Engineer: A positively charged lysine stands out in the middle of this target's binding site, on a strand with greasy and polar neighbours. The target is a single-stranded DNA-binding protein from an unclassified Holdemania, possibly only one domain of it. The binder is a 92-residue minibinder.
Target sequence: MINTVICSGKIGTDLIYNKTAKGDSYAFLKLAVPKRYLGDENRNTHVLIQFNCYGKVADNAFEYAVKGDFCEVQGHVDLDRKRGIMLVADSIRFVSGSRREPADKLGGEEFKGVDDYE
Starting binder: SRRVRERRERISEDEYREFQREFRREKDEILREYRRGLTDDINEAIYEDIRDNPDDYLDFVINRFFEENEDEEPTIDALMRFARDFVRRQFQ

Folding the sequences together gives this model.
Amino acid sequence: MINTVICSGKIGTDLIYNKTAKGDSYAFLKLAVPKRYLGDENRNTHVLIQFNCYGKVADNAFEYAVKGDFCEVQGHVDLDRKRGIMLVADSIRFVSGSRREPADKLGGEEFKGVDDYE
Amino acid sequence: SRRVRERRERISEDEYREFQREFRREKDEILREYRRGLTDDINEAIYEDIRDNPDDYLDFVINRFFEENEDEEPTIDALMRFARDFVRRQFQ
């Protein structure tokens, strides 16, 4: 049986990361994902989608997740009795130094390649 | 849940509830600074998430406060100062 969700987008907030009392790592990755309905005038509208990250996935996110970077998340849907449907990240591909950096790079650093817009 | 564990037993339930009320009230004022500049679709999504889900951020803010301010007293004013800075960083 198939239970898979796949999203890509920019990391919208700083990573929400913590450890449980037993020392288990967890994180909430708030991913800015375009809505399927494009709205008026072809503008993309986004929503923050939360992926719950646990254990090693959370620790990797803590090390590599940078607000504003692109990432690709593959996970699955789960259900919490109080919160309802949850998305759990199984793997995350982080794209550091993503193609466009409109606000974080003020022209001090030049980077070559296909992303010449810094 | 994670909220209970993230308080880290260093603040009382009454202090947590007061911080929760203060953050819920203050978030609208903090967010008002960014309302006019919300021409970026991603910033609008961030704005809406903080406006609509403020409690998602409380335990994280509290835990980060204690990790970064080991000797500082956890007064409501200190927690709110740290929370305001955290929220503002999301729009940079």
How does the binder meet that lysine?

Analyst: The lysine is K30 of the target, and two binder acids, D49 on helix 3 and D56 on helix 4, form salt bridges with it. Around them, binder I42, A45 and I46 cover the target's K10, A32, H46, V47 and L48, while binder Q90 and R89 on helix 5 hold the target's D14. Both the structures and the effects we discuss are computer predictions, judged at the binding interface; nothing here is measured.

Engineer: The starting design is the parent, then. The first candidate carries R to V at position 5, R to Q at position 8 and D to Y at position 49. What happens?

Analyst: Predicted affinity decreases, so the parent stays. In the parent, D49 pairs with the target's K30 and rests on its L48, while R5 and R8 on helix 1 have no steady contact. The model can't place the new side chains with confidence. Tyrosine has no negative charge to offer K30, which may contribute, but three mutations arrive together.

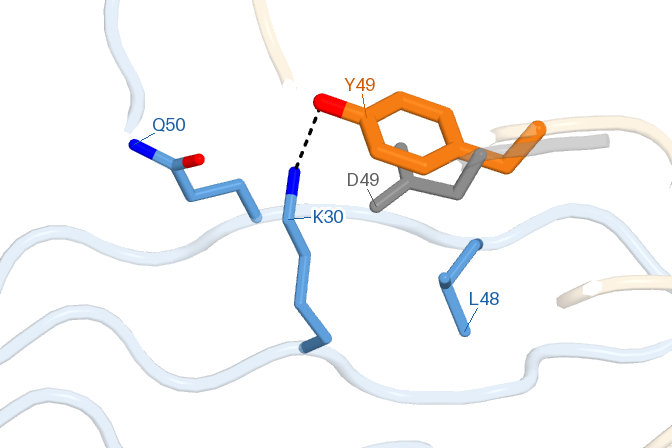
Close-up of D49Y with target residues K30, L48 and Q50; the old side chain is gray, the new one orange and the target blue. Only one of the repeated predictions is pictured each time, with dashes for its possible hydrogen bonds; only those that persist from model to model count as bonds in the text.

Engineer: Next, D to A at position 49 with F to M at position 91, near the end of helix 5.

Analyst: This candidate is predicted to destabilize the complex, and the parent is kept. Alanine removes both the charge that pairs with the target's K30 and most of the side chain beside L48. F91 only grazes the target's K67 to begin with. Losing the acid is the likelier cause, though the pair isn't separated, and the variant's own contacts are uncertain.

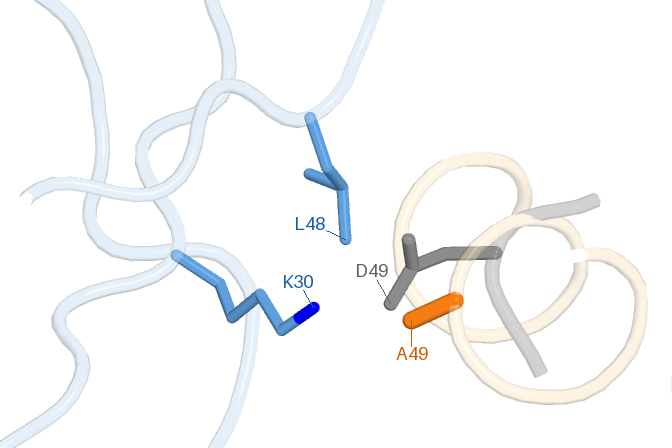
Close-up of D49A, laid onto the earlier design's pose, with target residues K30 and L48.

Engineer: What about E to V at position 6, T to I at position 39 and A to I at position 45?

Analyst: It is less likely to bind, by the model, and the parent stands. Only A45, on helix 3, has steady contacts beforehand, against the target's H46, V47 and L48. Isoleucine is bulkier than alanine and may fit poorly there, but no reliable arrangement emerges to show it, and the other two mutations could matter.

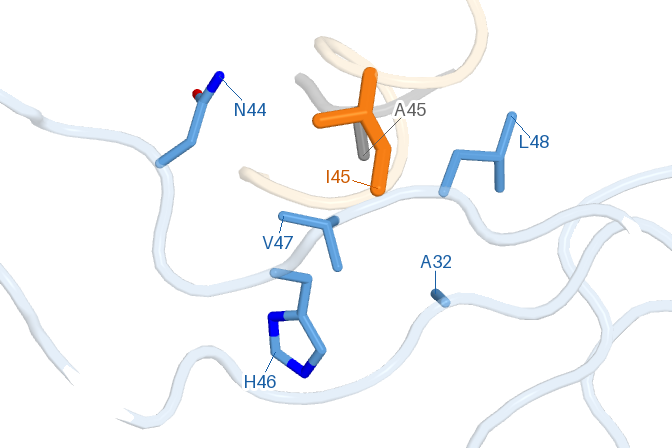
Close-up of A45I with target residues A32, N44, H46, V47 and L48.

Engineer: Now a single mutation, F to L at position 86 on helix 5.

Analyst: The modelled interface deteriorates, and the parent remains. F86 makes only light contact with the target's D14. Leucine lacks the aromatic ring, yet so slight a contact doesn't really explain the loss.

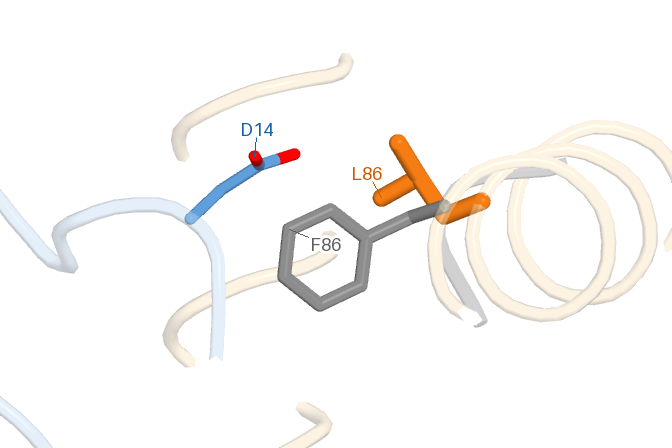
Close-up of F86L, laid onto the earlier design's pose, with target residue D14.

Engineer: The following candidate has I to H at position 42, A to I at position 45 and N to F at position 63.

Analyst: It is expected to reduce affinity, so the parent is unchanged. I42 lies against the target's K10, A32 and H46, A45 against H46, V47 and L48, and N63 on helix 4 hydrogen-bonds to N18. Phenylalanine's side chain can't make that hydrogen bond, and histidine is more polar than the isoleucine it replaces. Any of the three could be responsible, and the new contacts aren't dependable.

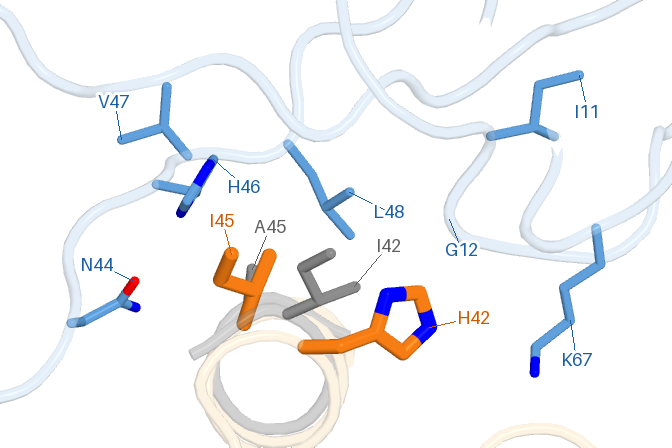
Close-up of A45I and I42H with target residues including G12, H46, V47 and L48.

Engineer: Then I to L at position 46, together with Q to Y at position 90.

Analyst: Predicted affinity drops, and the parent holds its place. I46 covers the target's G12, T13 and L48. The side chain of Q90 hydrogen-bonds to D14, both its backbone and its side chain, and Q90's own backbone bonds to K67. Tyrosine has no amide to replace glutamine's, a plausible reason, but the leucine swap is tested alongside it.

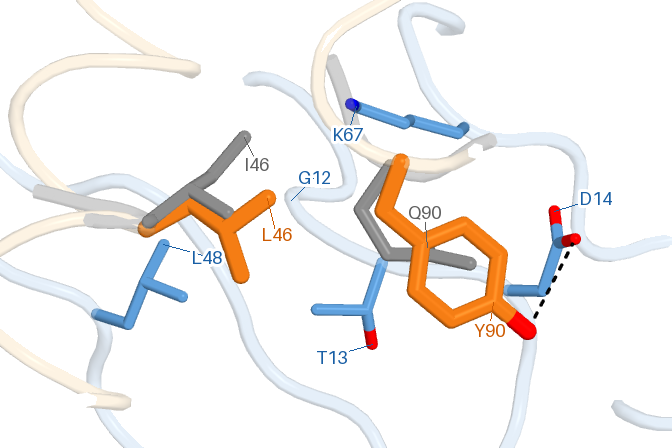
Close-up of Q90Y and I46L with target residues G12, T13, D14, L48 and K67.

Engineer: A to F at position 45, on its own?

Analyst: That mutation is predicted to destabilize the complex, and the parent is retained. Alanine sits against the target's H46, V47 and L48. A phenylalanine ring is far larger and may be too bulky for the space, although the model offers no trustworthy view of it.

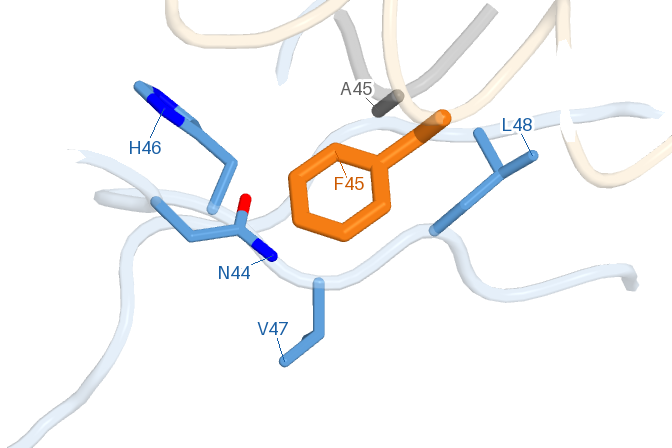
Close-up of A45F with target residues N44, H46, V47 and L48.

Engineer: Next come E to F at position 44 on helix 3 and F to H at position 60 on helix 4.

Analyst: The modelled interface improves, and this candidate becomes the parent. E44 had no steady contact; F44 now rests on the target's N44. F60 packed against L15 and I16, whereas the H60 side chain keeps I16 and adds a hydrogen bond to the backbone of L15. Histidine can pack and hydrogen-bond at once, which may help, but the gain belongs to the pair.

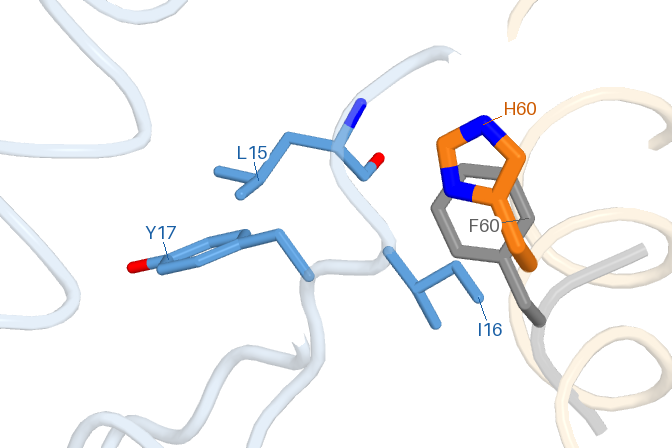
Close-up of F60H with target residues L15, I16 and Y17.

Engineer: On that new parent, R to E at position 5 and D to S at position 49.

Analyst: This one is less likely to bind, by the model, and the parent carries on. In it, the R5 side chain hydrogen-bonds to the backbone of the target's A21 and packs there, and D49 still pairs with K30. Glutamate reverses the charge at position 5, and serine removes the one facing K30. Either could hurt, and the variant's contacts can't be read reliably.

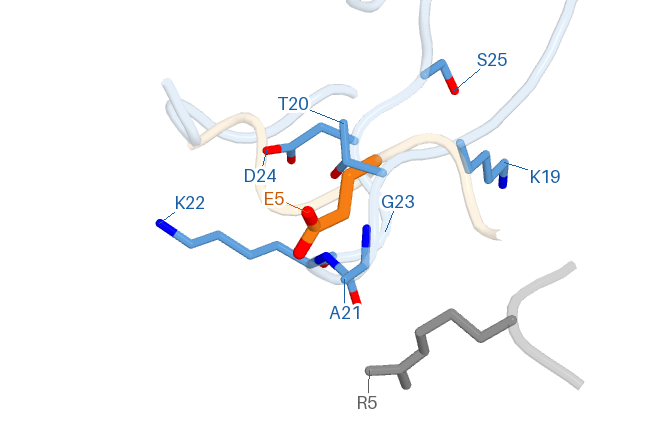
Close-up of R5E, laid onto the earlier design's pose, with target residues including K19, A21, K22 and G23.

Engineer: Back to position 45, this time A to L alone.

Analyst: Predicted affinity increases, and L45 enters the parent. Leucine touches the same target residues as alanine, H46, V47 and L48, but probably covers more greasy surface. Nearby, the D41 side chain gains a hydrogen bond to the backbone of the target's T45, and H60 gains one to the backbone of Y17. D41 gives up its packing on H46, and F44 its packing on N44.

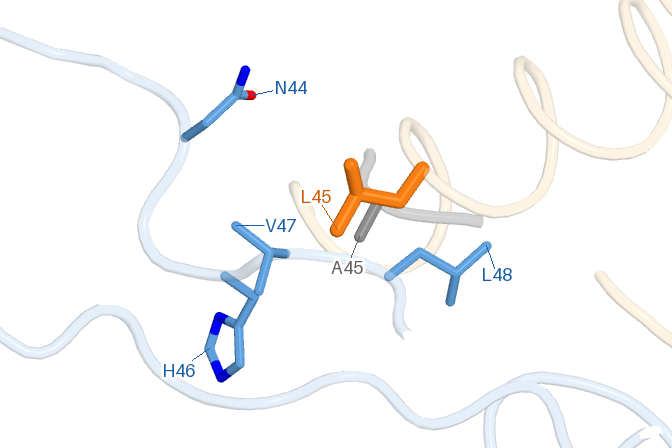
Close-up of A45L with target residues N44, H46, V47 and L48.

Engineer: From there, L to H at position 45, F to W at position 86 and Q to M at position 90.

Analyst: The modelled interface deteriorates badly, so the parent stays. L45 covers the target's H46, V47 and L48, F86 skims D14, and Q90 hydrogen-bonds to D14. Histidine is more polar than leucine, and methionine can't replace glutamine's hydrogen bonds. Both may count, but the three can't be told apart.

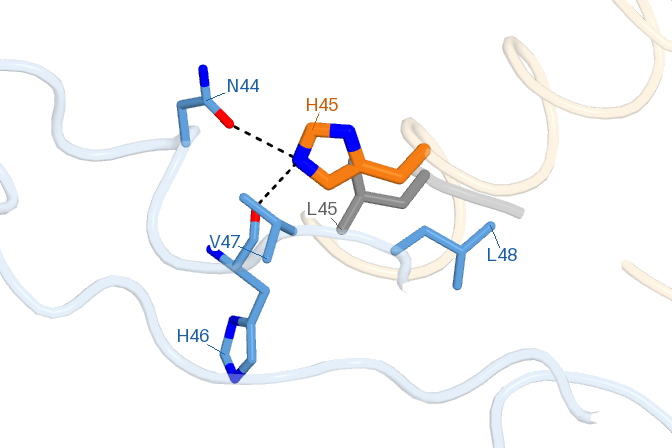
Close-up of L45H with target residues N44, H46, V47 and L48.

Engineer: And L to F at position 45 with Q to M at position 92, the last residue?

Analyst: It is expected to reduce affinity sharply, and the parent survives. Phenylalanine replaces a leucine that lies along the target's H46, V47 and L48, and its larger ring may again be hard to fit. Q92 makes only slight contact with K67. The mutations come as a pair, without a dependable picture of either.

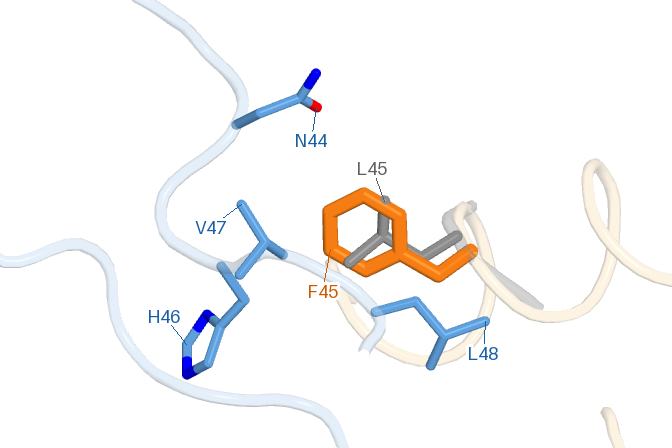
Close-up of L45F, laid onto the earlier design's pose, with target residues N44, H46, V47 and L48.

Engineer: Try D to S at position 41, at the start of helix 3, plus F to N at position 86.

Analyst: This candidate is predicted to destabilize the complex strongly, and the parent is untouched. The D41 side chain hydrogen-bonds to the target's T45, at both its backbone and its side chain. Serine is shorter and uncharged, so it may not reach as well. F86N goes in at the same time, so the blame is shared.

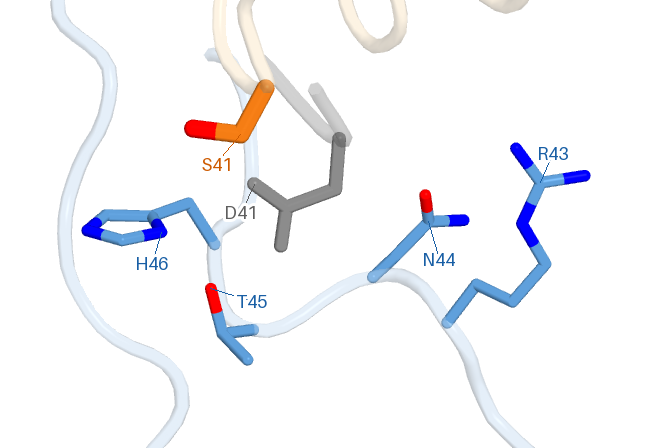
Close-up of D41S with target residues R43, N44, T45 and H46.

Engineer: Position 41 again, D to T, with N to Y at position 63.

Analyst: Predicted affinity decreases, and the parent remains in place. T41 merely skims the target's T45 and H46, without D41's hydrogen bonds. Y63 packs on Y17 and N18 but gives up N63's hydrogen bond to N18. The whole binder also shifts, and I42 loses H46 while L45 loses V47. The poorer contacts at position 41 fit the result, though the two mutations aren't separated.

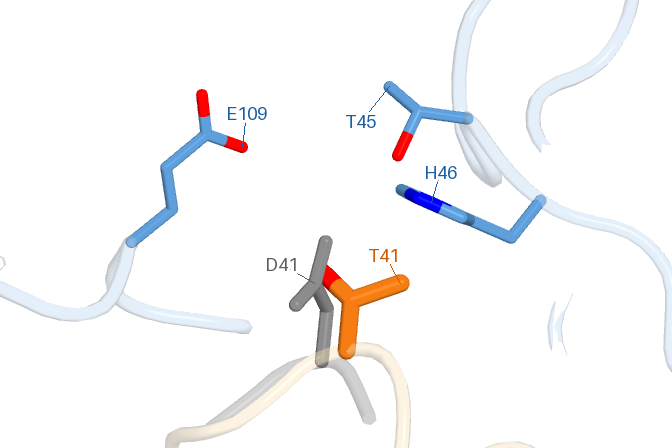
Close-up of D41T, with the old binder laid onto the new pose, and target residues T45, H46 and E109.

Engineer: Now V to N at position 4, D to Q at position 56 and V to I at position 87.

Analyst: The candidate is more likely to bind, by the model, and becomes the parent. D56 formed salt bridges with the target's K30 and R83 and packed on F28. Q56 keeps F28 and hydrogen-bonds to K30 and Q50. A neutral amide can pair with both of those, while D49 still supplies a negative charge for K30. Positions 4 and 87 have no steady contact before or after, but their share is unknown.

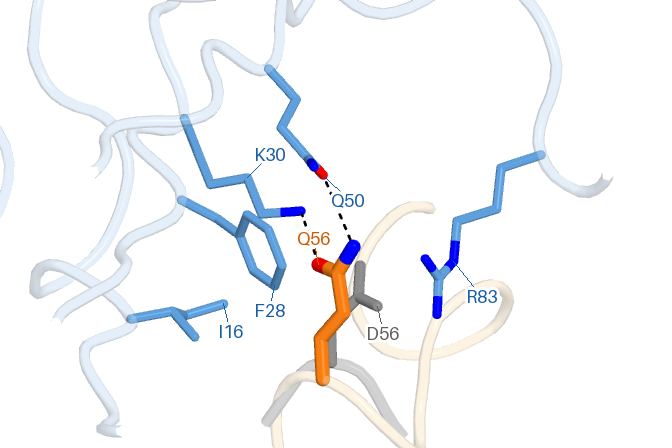
Close-up of D56Q with target residues I16, F28, K30, Q50 and R83.

Engineer: N to Q at position 43 and I to V at position 46?

Analyst: Together they are expected to enhance affinity, and both join the parent. V46 keeps the packing on the target's G12 and T13 with a slightly smaller side chain, and Q43, like N43, has no steady contact. The binder shifts a little, I42 regains K10, and the backbone of R89 bonds to K67. Those gains fit the result but don't say which mutation brings them.

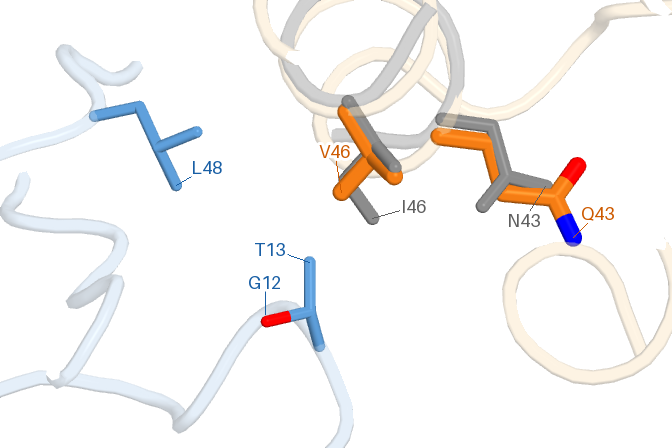
Close-up of I46V and N43Q with target residues G12, T13 and L48.

Engineer: With that as the parent, F to W at position 44 alone.

Analyst: Predicted affinity stays about the same, so the parent keeps F44. Phenylalanine barely brushes the target's N44, while tryptophan packs on R43 instead. One large aromatic ring seems to serve about as well as the other at this edge.

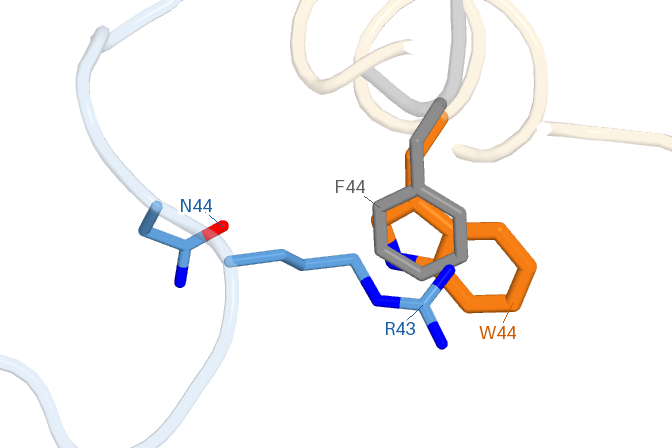
Close-up of F44W with target residues R43 and N44.

Engineer: So which design comes out best, and what does it change?

Analyst: The parent from before that tryptophan swap. It carries V4N, N43Q, E44F, A45L, I46V, D56Q, F60H and V87I, and its predicted affinity is far better than the starting design's.
Final binder: SRRNRERRERISEDEYREFQREFRREKDEILREYRRGLTDDIQFLVYEDIRDNPDQYLDHVINRFFEENEDEEPTIDALMRFARDFIRRQFQ

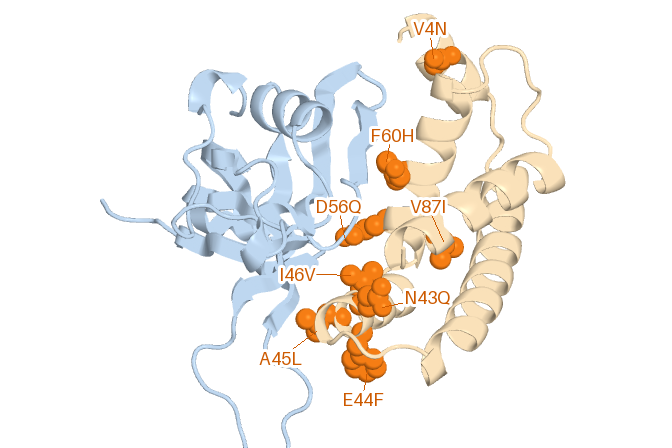
The whole final complex, with the target pale blue, the binder pale orange and the side chains that differ from the start shown as orange spheres.

Engineer: What does this target want from a binder?

Analyst: The predictions favor a greasy centre on helix 3. Leucine at position 45 suits the target's H46, V47 and L48; phenylalanine fails there alone, and isoleucine and histidine fail only in company. Keep isoleucine at 42, and valine or isoleucine at 46.

Around that centre, charge and hydrogen bonds matter. An acid at position 49 answers K30, and tyrosine, alanine and serine all do worse there, though always beside other mutations. Aspartate at 41 suits T45 better than serine or threonine appear to, with the same doubt. Position 56 tolerates a change from acid to glutamine, which reaches K30 and Q50.

On helix 4, histidine at 60 can pack on I16 and hydrogen-bond to the strand's backbone, and asparagine at 63 looks preferable to large aromatics. On helix 5, keep glutamine at 90 for D14, and phenylalanine at 86, where even leucine alone is worse for reasons the contacts don't show. R89, which forms a salt bridge with D14, is never varied, so its importance is only presumed.

What to avoid, then, is oversized rings at 45, loss of the acids at 41 and 49, and side chains at 90 that can't replace glutamine's hydrogen bonds.